The starting design is a nanobody of 125 residues that rests against the helices and strands of a bacterial NIPSNAP domain-containing protein. All structures and outcomes here are computed predictions, with nothing measured in a laboratory.

Target sequence: MVVERLVFQVKYGKDLVSVAKKGEKIFTKHGYRPGRVLTDLTGDMFTVVWENEWENLAEFEKMRQRMFDIPEFHSWFAEMEAVTEHGHRELWNVE

Starting nanobody, numbered sequentially along the chain: QVQLVESGGGSVQAGGSLRLSCVASGDTFLIFTLGWFRQAPGKEREGVAALNVGSGKTYYADSVKGRFTVSLDNAKNTVYLQMNSLKPEDTALYYCAAALRFFPKPLPPESYDYWGQGTQVTVSA

A model of the two together, with the target as the first chain:
């Protein structure tokens, strides 16, 4: 089991949560399980964490390759980039 | 974890064209941005062009806009730099780079985590 965390700092005055929830609908439409969206309660303001679970790294890799073939993922990535000040990905093993 | 190998450099007369290629291997699914950089003798490394993998959005230094085009073939994990209307001032060692983090301005080299060895481009007057 692999946990993916996408950690974003949101551009001032932008709504990344709504864009992330739109992405979950696109993922669900294509047969993927929805993740969960977390926001800061404490710590750095304007932080959004999007958490997803994958059975293994190979399943994550398959999703990444497939999304390049689907135009609505490209459009959605453009929306995410437009509301993000900076971001990174973390991958965690579940023990 | 990511390896980058450039090719396609060489010598050309002013006004000519070259296409650089960069093949990415390893954990390529982690890449947010692919960039092209160059360094001329005695100068600092500078961003030339970049492409965000997810959106396909491209970025160019002012000095190359309208002459250079960056593109990506996802199936081959290969990023290209098409260089047209080459000038002697384009002479440099050209590097491919990959960023595992997203930044809104992808031309600064500080944002990039993995680098290729470089391919030389020489433009004669």
């Amino acid at each position: 089991m692999v946990v993916e965390r996408l950690v974003f700092q949101v551009k001032y005055g932008k709504d990344l949560v709504s864009v992330a929830k739109k992405g979950e609908k696109i993922f669900t439409k294509h047969g993927y399980r929805p993740g969960r969206v977390l926001t800061d309660l404490t710590g750095d303001m304007f932080t959004v964490v999007w958490e997803n679970e994958w059975e293994n790294l190979a399943e994550f890799e398959k999703m990444r390759q497939r999304m390049f073939d689907i135009p609505e993922f490209h459009s959605w990535f453009a929306e995410m980039e437009a509301v993000t000040e900076h971001g990174h990905r973390e991958l965690w093993n579940v023990e | 974890q990511v390896q980058l190998v450039e090719s396609g450099g060489g010598s050309v007369q002013a006004g000519g064209s070259l296409r650089l290629s960069c093949v990415a291997s390893g954990d390529t699914f982690l890449i947010f941005t692919l960039g092209w950089f160059r360094q001329a003798p005695g100068k600092e490394r500078e961003g030339v062009a970049a492409l965000n993998v997810g959106s396909g959005k491209t970025y160019y230094a002012d000095s190359v806009k309208g002459r250079f085009t960056v593109s990506l073939d996802n199936a081959k994990n290969t990023v290209y730099l098409q260089m047209n209307s080459l000038k002697p001032e384009d002479t440099a060692l050209y590097y491919c780079a990959a960023a595992l983090r997203f930044f809104p301005k992808p031309l600064p080299p500080e944002s990039y985590d993995y680098w290729g060895q470089g391919t030389q481009v020489t433009v004669s007057a």

In CDR1, F29 lies against target L57, F60, E61 and L91, its backbone hydrogen-bonded to target R64, while F32 meets target H88 and R89. In CDR2, N52 and S55 hydrogen-bond to target E81, and V53 joins framework N74 against target F68. CDR3 reaches a target strand, where F102 forms a backbone hydrogen bond with G87.

The first variant, N52S/F102L/F103H, ranks better than the start and becomes the working design. S52 keeps the hydrogen bond to target E81 with a shorter side chain. L102 retains the backbone bond to target G87, giving up H86 but reaching the hydrophobic F8 and M80. H103 loses the old packing on target H86, and binder F32 gains target F77. No single change can be credited.

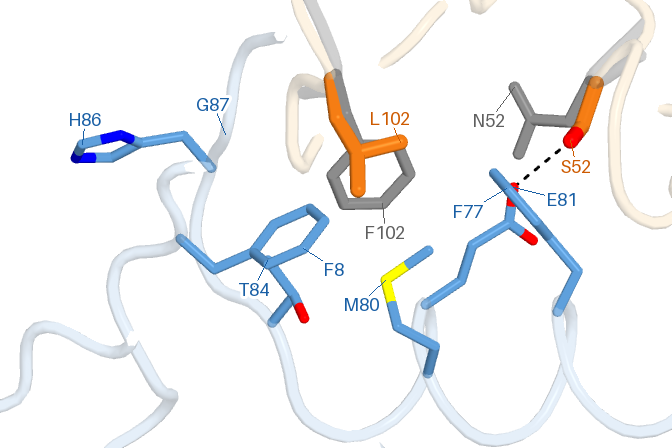
F102L and N52S near target F8, M80, E81 and G87, with old side chains gray, new ones orange and target residues blue. These views use one predicted model apiece and draw its polar contacts as dashes; a bond that most other predictions lack is treated as absent in the text.

With L102Q, predicted binding is weaker. Glutamine preserves the backbone bond to target G87 but loses F8 and M80, and CDR1 loses contact with target L91 and F77. A polar amide may be costly to shield from water beside these hydrophobic residues. Leucine stays.

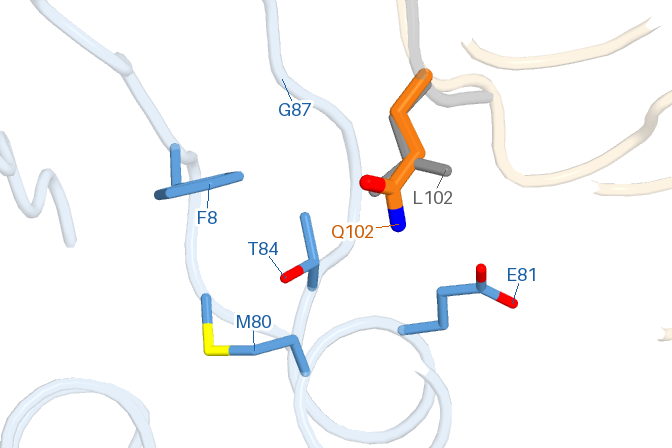
L102Q with target F8, M80, E81, T84 and G87.

G54L leaves the ranking about the same and is not kept. In CDR2, glycine only grazes the target's aromatic cluster of F68, F73, H74 and F77. Leucine rests against F77 and bonds to H74 through its backbone, so there appears to be room for a side chain, though little to gain.

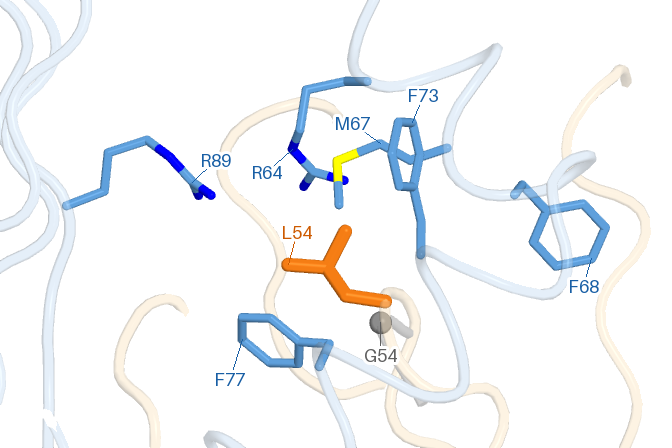
G54L among target R64, F68, F73 and F77.

S55H is expected to reduce affinity sharply and is rejected. Serine fits against target F77 and A78 while hydrogen-bonding to E81. With histidine, no reliable arrangement is predicted, so its contacts cannot be read. The ring is plausibly too large for a spot that suits a small hydroxyl.

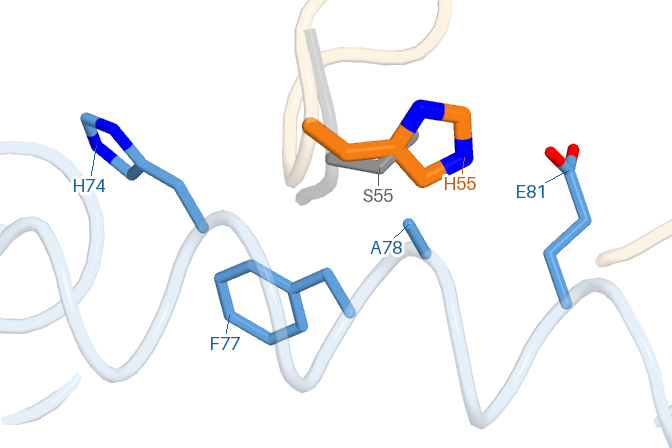
S55H beside target H74, F77, A78 and E81.

Predicted binding is essentially unchanged by L102I, so leucine remains. Isoleucine holds the backbone bond and packing at target G87 but gives up F8, M80, E81 and T84, while binder P104 gains target H86. Leucine's wider reach therefore seems dispensable when the replacement is also aliphatic.

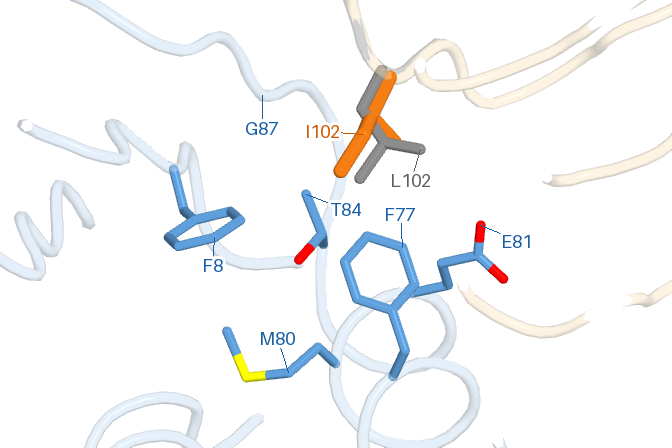
L102I with target F8, M80, T84 and G87.

V53G ranks far worse and is dropped. Valine lies against the ring of target F68, whereas glycine scarcely reaches it. Binder F29 also loses target L91, although P104 gains target E85. Removing the side chain probably both uncovers a hydrophobic patch and loosens CDR2.

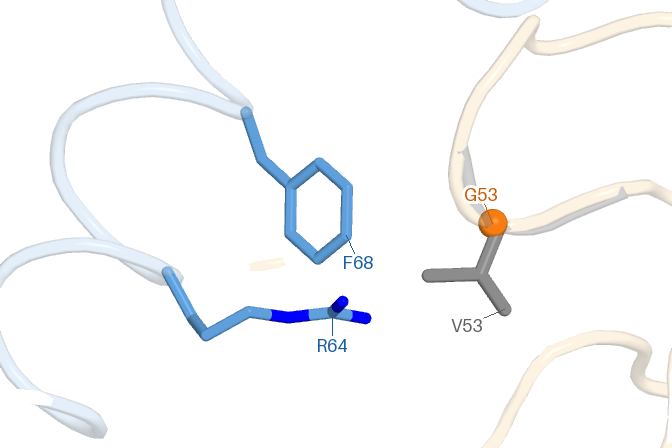
V53G near target R64 and F68.

For P104S, predicted binding is stronger, and the change enters the working design. Proline, in CDR3, only brushes target E85 and H86. Serine packs against E85 and hydrogen-bonds to it, including backbone to backbone. Unlike proline, it has both a backbone NH and a hydroxyl to donate, which likely explains the gain. Binder H103 picks up target H86, while CDR1 loses target L91 and H88.

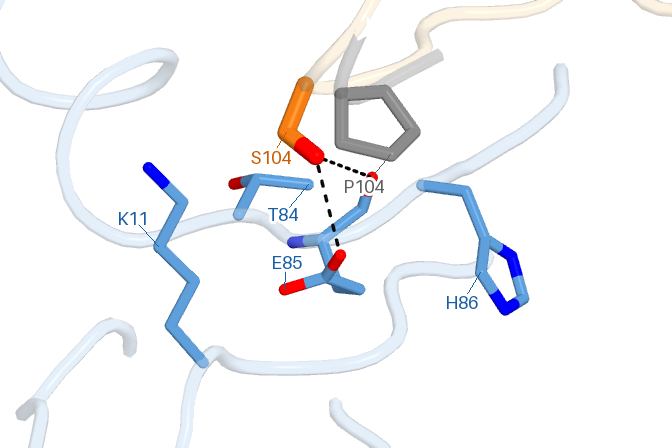
P104S beside target K11, T84, E85 and H86.

F32I makes no appreciable difference to the ranking and is not adopted. The CDR1 phenylalanine lies against target F77 and R89, while isoleucine makes only glancing contact with R64 and R89. Binder L102 also loses packing on target F8 and G87. The contacts do not explain why these losses cost so little.

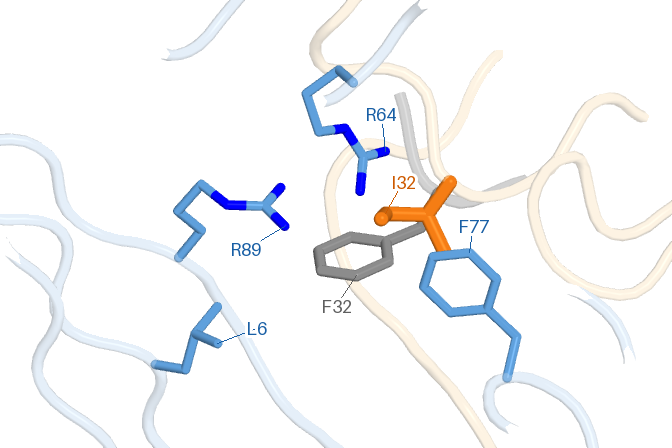
F32I with target L6, R64, F77 and R89.

G56L is expected to enhance affinity and is carried forward. Glycine at this CDR2 position has no lasting contact with the target, whereas leucine lies against target F68 and H74, and framework L72 now meets F68 too. Covering more of that aromatic surface is the likely benefit. In CDR1, F29 gains packing on target R64 as I31 loses its backbone bond to it.

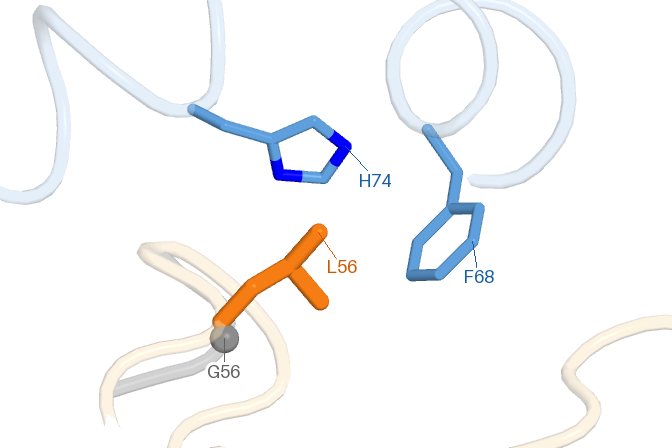
G56L beside target F68 and H74.

G54S ranks worse, so glycine stays. Serine keeps the backbone bond to target H74, adds a hydrogen bond to R64 and touches F73 and F77. These added contacts do not account for the decline. Since leucine was tolerated here, a hydroxyl among aromatic rings is a more plausible problem than size.

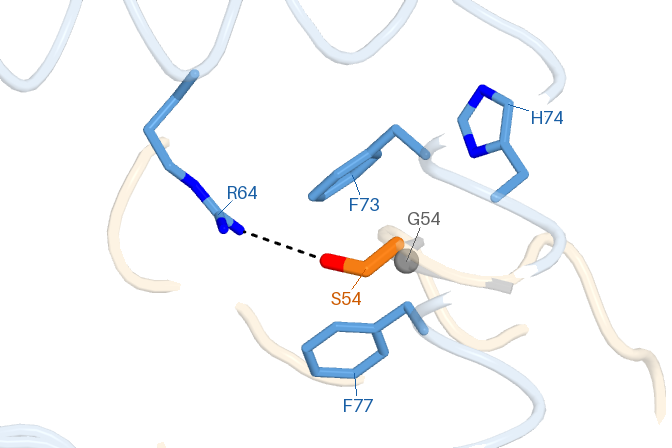
G54S among target R64, F73, H74 and F77.

With Y59M, predicted binding holds about level, and the change is set aside. The CDR2 tyrosine only skims target E81, and methionine makes no consistent contact, although binder K57 gains target A78. This position seems to be peripheral.

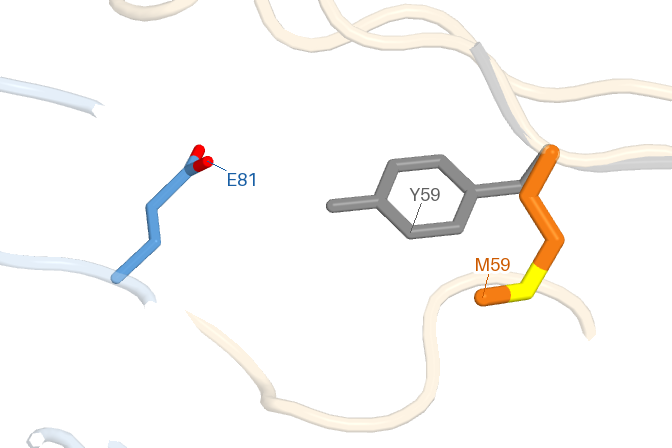
Y59M with target E81.

The combination S52N/V53L/S104K ranks far worse and is discarded. N52 still hydrogen-bonds to target E81, but L53, despite being larger than valine, largely loses target F68. K104 meets target K11 and forms a salt bridge with E85, replacing serine's hydrogen bonds. Either loss could matter, and the new charge pair does not rescue the combination.

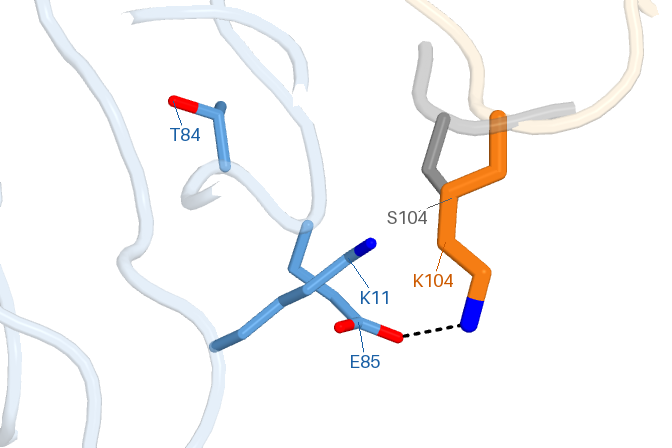
S104K near target K11, T84 and E85.

Predicted binding is much weaker for S52N/L56V/L102F, which is also discarded. N52 keeps the bond to target E81. The shorter V56 touches target H74 but misses F68, as binder L72 now does. F102 keeps its backbone bond to target G87 but loses F8 and meets E81 and H86. Reduced cover of F68 is a plausible cause, though the changes cannot be separated.

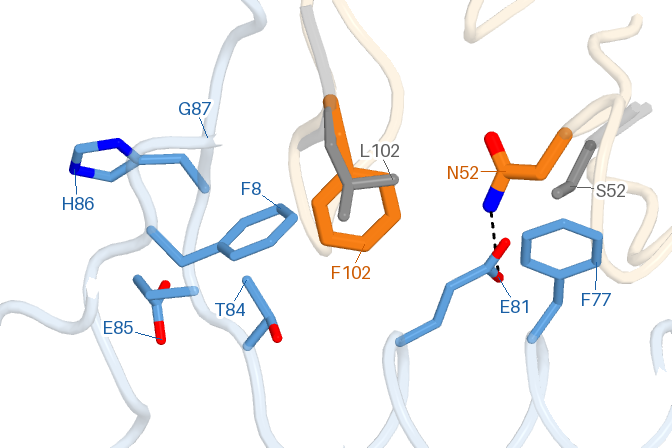
L102F and S52N with target F8, E81, H86 and G87.

G54V/H103Q/S104E is expected to reduce affinity, and the working design stands. V54 contacts target M67 and F77, but its neighbor V53 loses target F68. Q103, like histidine, hardly engages the target. E104 keeps the backbone pairing with target E85 and forms a salt bridge with K11, yet loses serine's other hydrogen bonds and brings an acid beside E85. The blame cannot be assigned to one change.

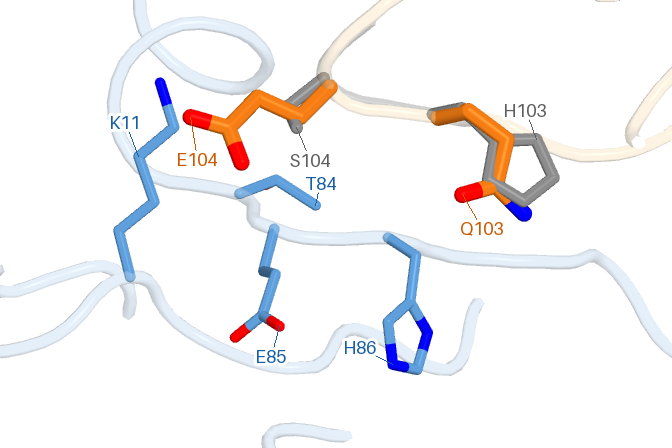
S104E and H103Q near target K11, E85 and H86.

R101W ranks worse and is not kept. The CDR3 arginine only grazes target G87 and H88, whereas tryptophan rests against H88. Elsewhere, binder L102 gains target E81 and binder F29 loses packing on target R64. The bulky ring may shift the docking slightly, but the contacts offer no clear explanation.

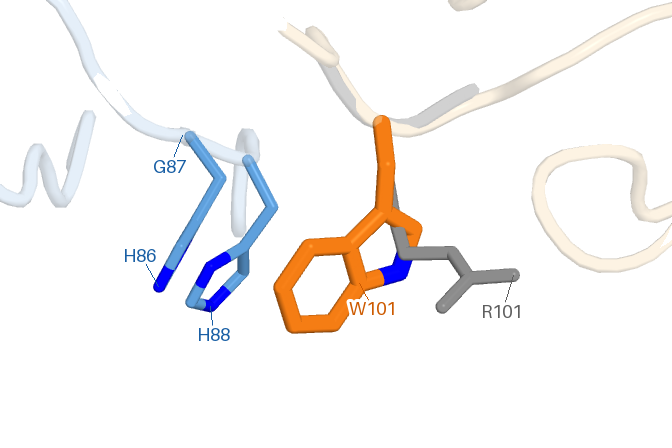
R101W beside target H86, G87 and H88.

I31V has no discernible effect on predicted binding, and isoleucine is retained. Both side chains sit in CDR1 at the fringe of target R64, so removing a methyl group presumably disturbs little.

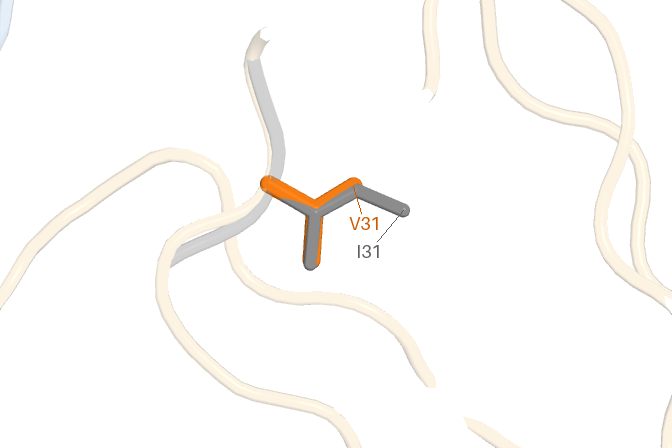
I31V, with no target residue close enough to be drawn.

L102A ranks about the same and is not taken up. Alanine loses target F8 and T84 but keeps the packing and backbone bond at G87, while binder L30 gains target L91. The position thus appears to work mainly through its backbone. Glutamine's poorer result more likely reflects its polarity than the loss of leucine's packing.

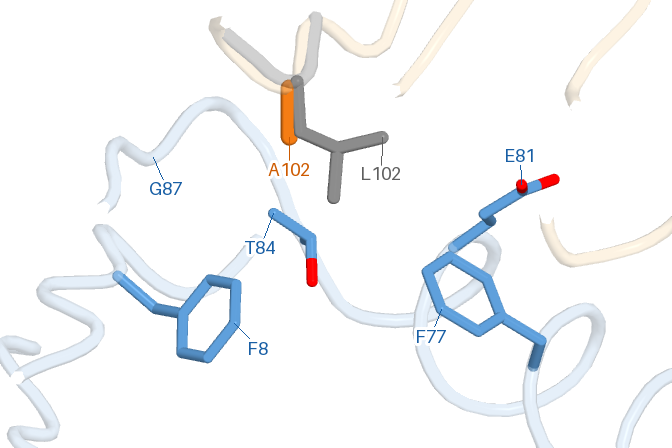
L102A with target F8, T84 and G87.

With S52E/G54D/S55A, predicted binding is weaker, and the variant is rejected. Both serine hydrogen bonds to target E81 disappear: E52 puts a like charge beside it, and A55 only packs against target F77 and A78. D54 forms a salt bridge with target R64, while binder K57 and Y59 take up polar contacts with E81. These apparently fail to compensate, though no change is tested alone.

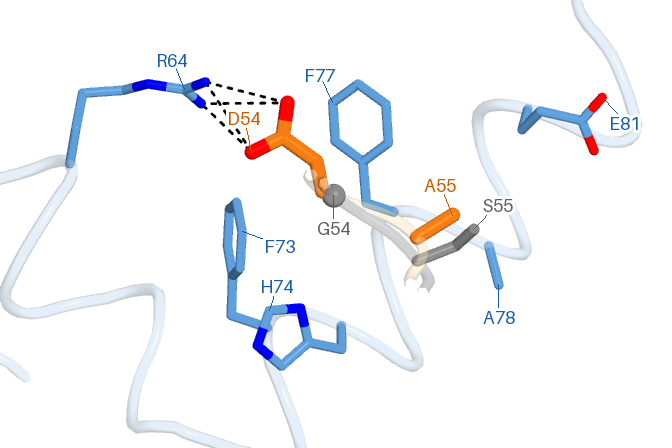
S55A and G54D with target R64, F77, A78 and E81.

The best design overall is N52S/G56L/F102L/F103H/P104S, which ranks far better than the start and has a confidently predicted interface.

Final sequence: QVQLVESGGGSVQAGGSLRLSCVASGDTFLIFTLGWFRQAPGKEREGVAALSVGSLKTYYADSVKGRFTVSLDNAKNTVYLQMNSLKPEDTALYYCAAALRLHSKPLPPESYDYWGQGTQVTVSA

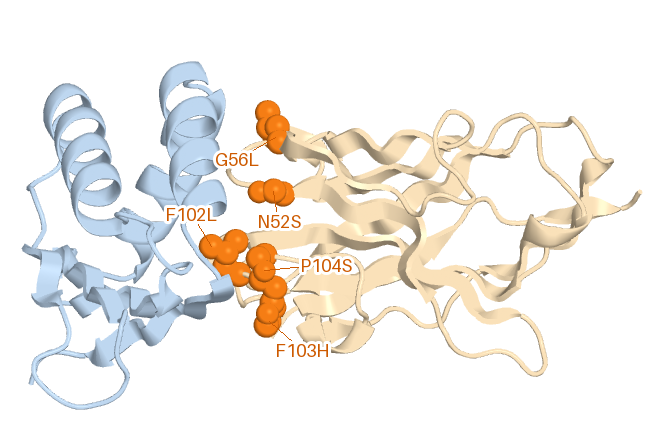
The final complex, with the target pale blue, the binder pale orange and the side chains that differ from the start as orange spheres.

The predictions favor a binder that covers the target's aromatic helical surface and hydrogen-bonds along its strand. Target F68 is best served by valine at binder position 53 and leucine at 56, supported by framework L72 and N74. Target E81 is met by small hydrogen-bond donors, S52 and S55, although the serine at 52 is never tested alone. Binder F29 lies against target L57, F60, E61 and R64 in the final design, but its importance is untested.

In CDR3, the predictions favor serine at 104, bonding to target E85, and an aliphatic residue at 102, whose backbone pairs with target G87. Leucine, isoleucine and alanine serve about equally there. Binder positions 31, 32 and 59 tolerate the replacements tried, and 54 accepts glycine or leucine.

Above all, the predictions disfavor removing the side chain at 53 or placing histidine at 55. They also count against serine at 54, tryptophan at 101, glutamine at 102 and proline at 104. Combinations that pull away from target F68 or put an acid next to target E81 or E85 rank worse, even when they add a salt bridge.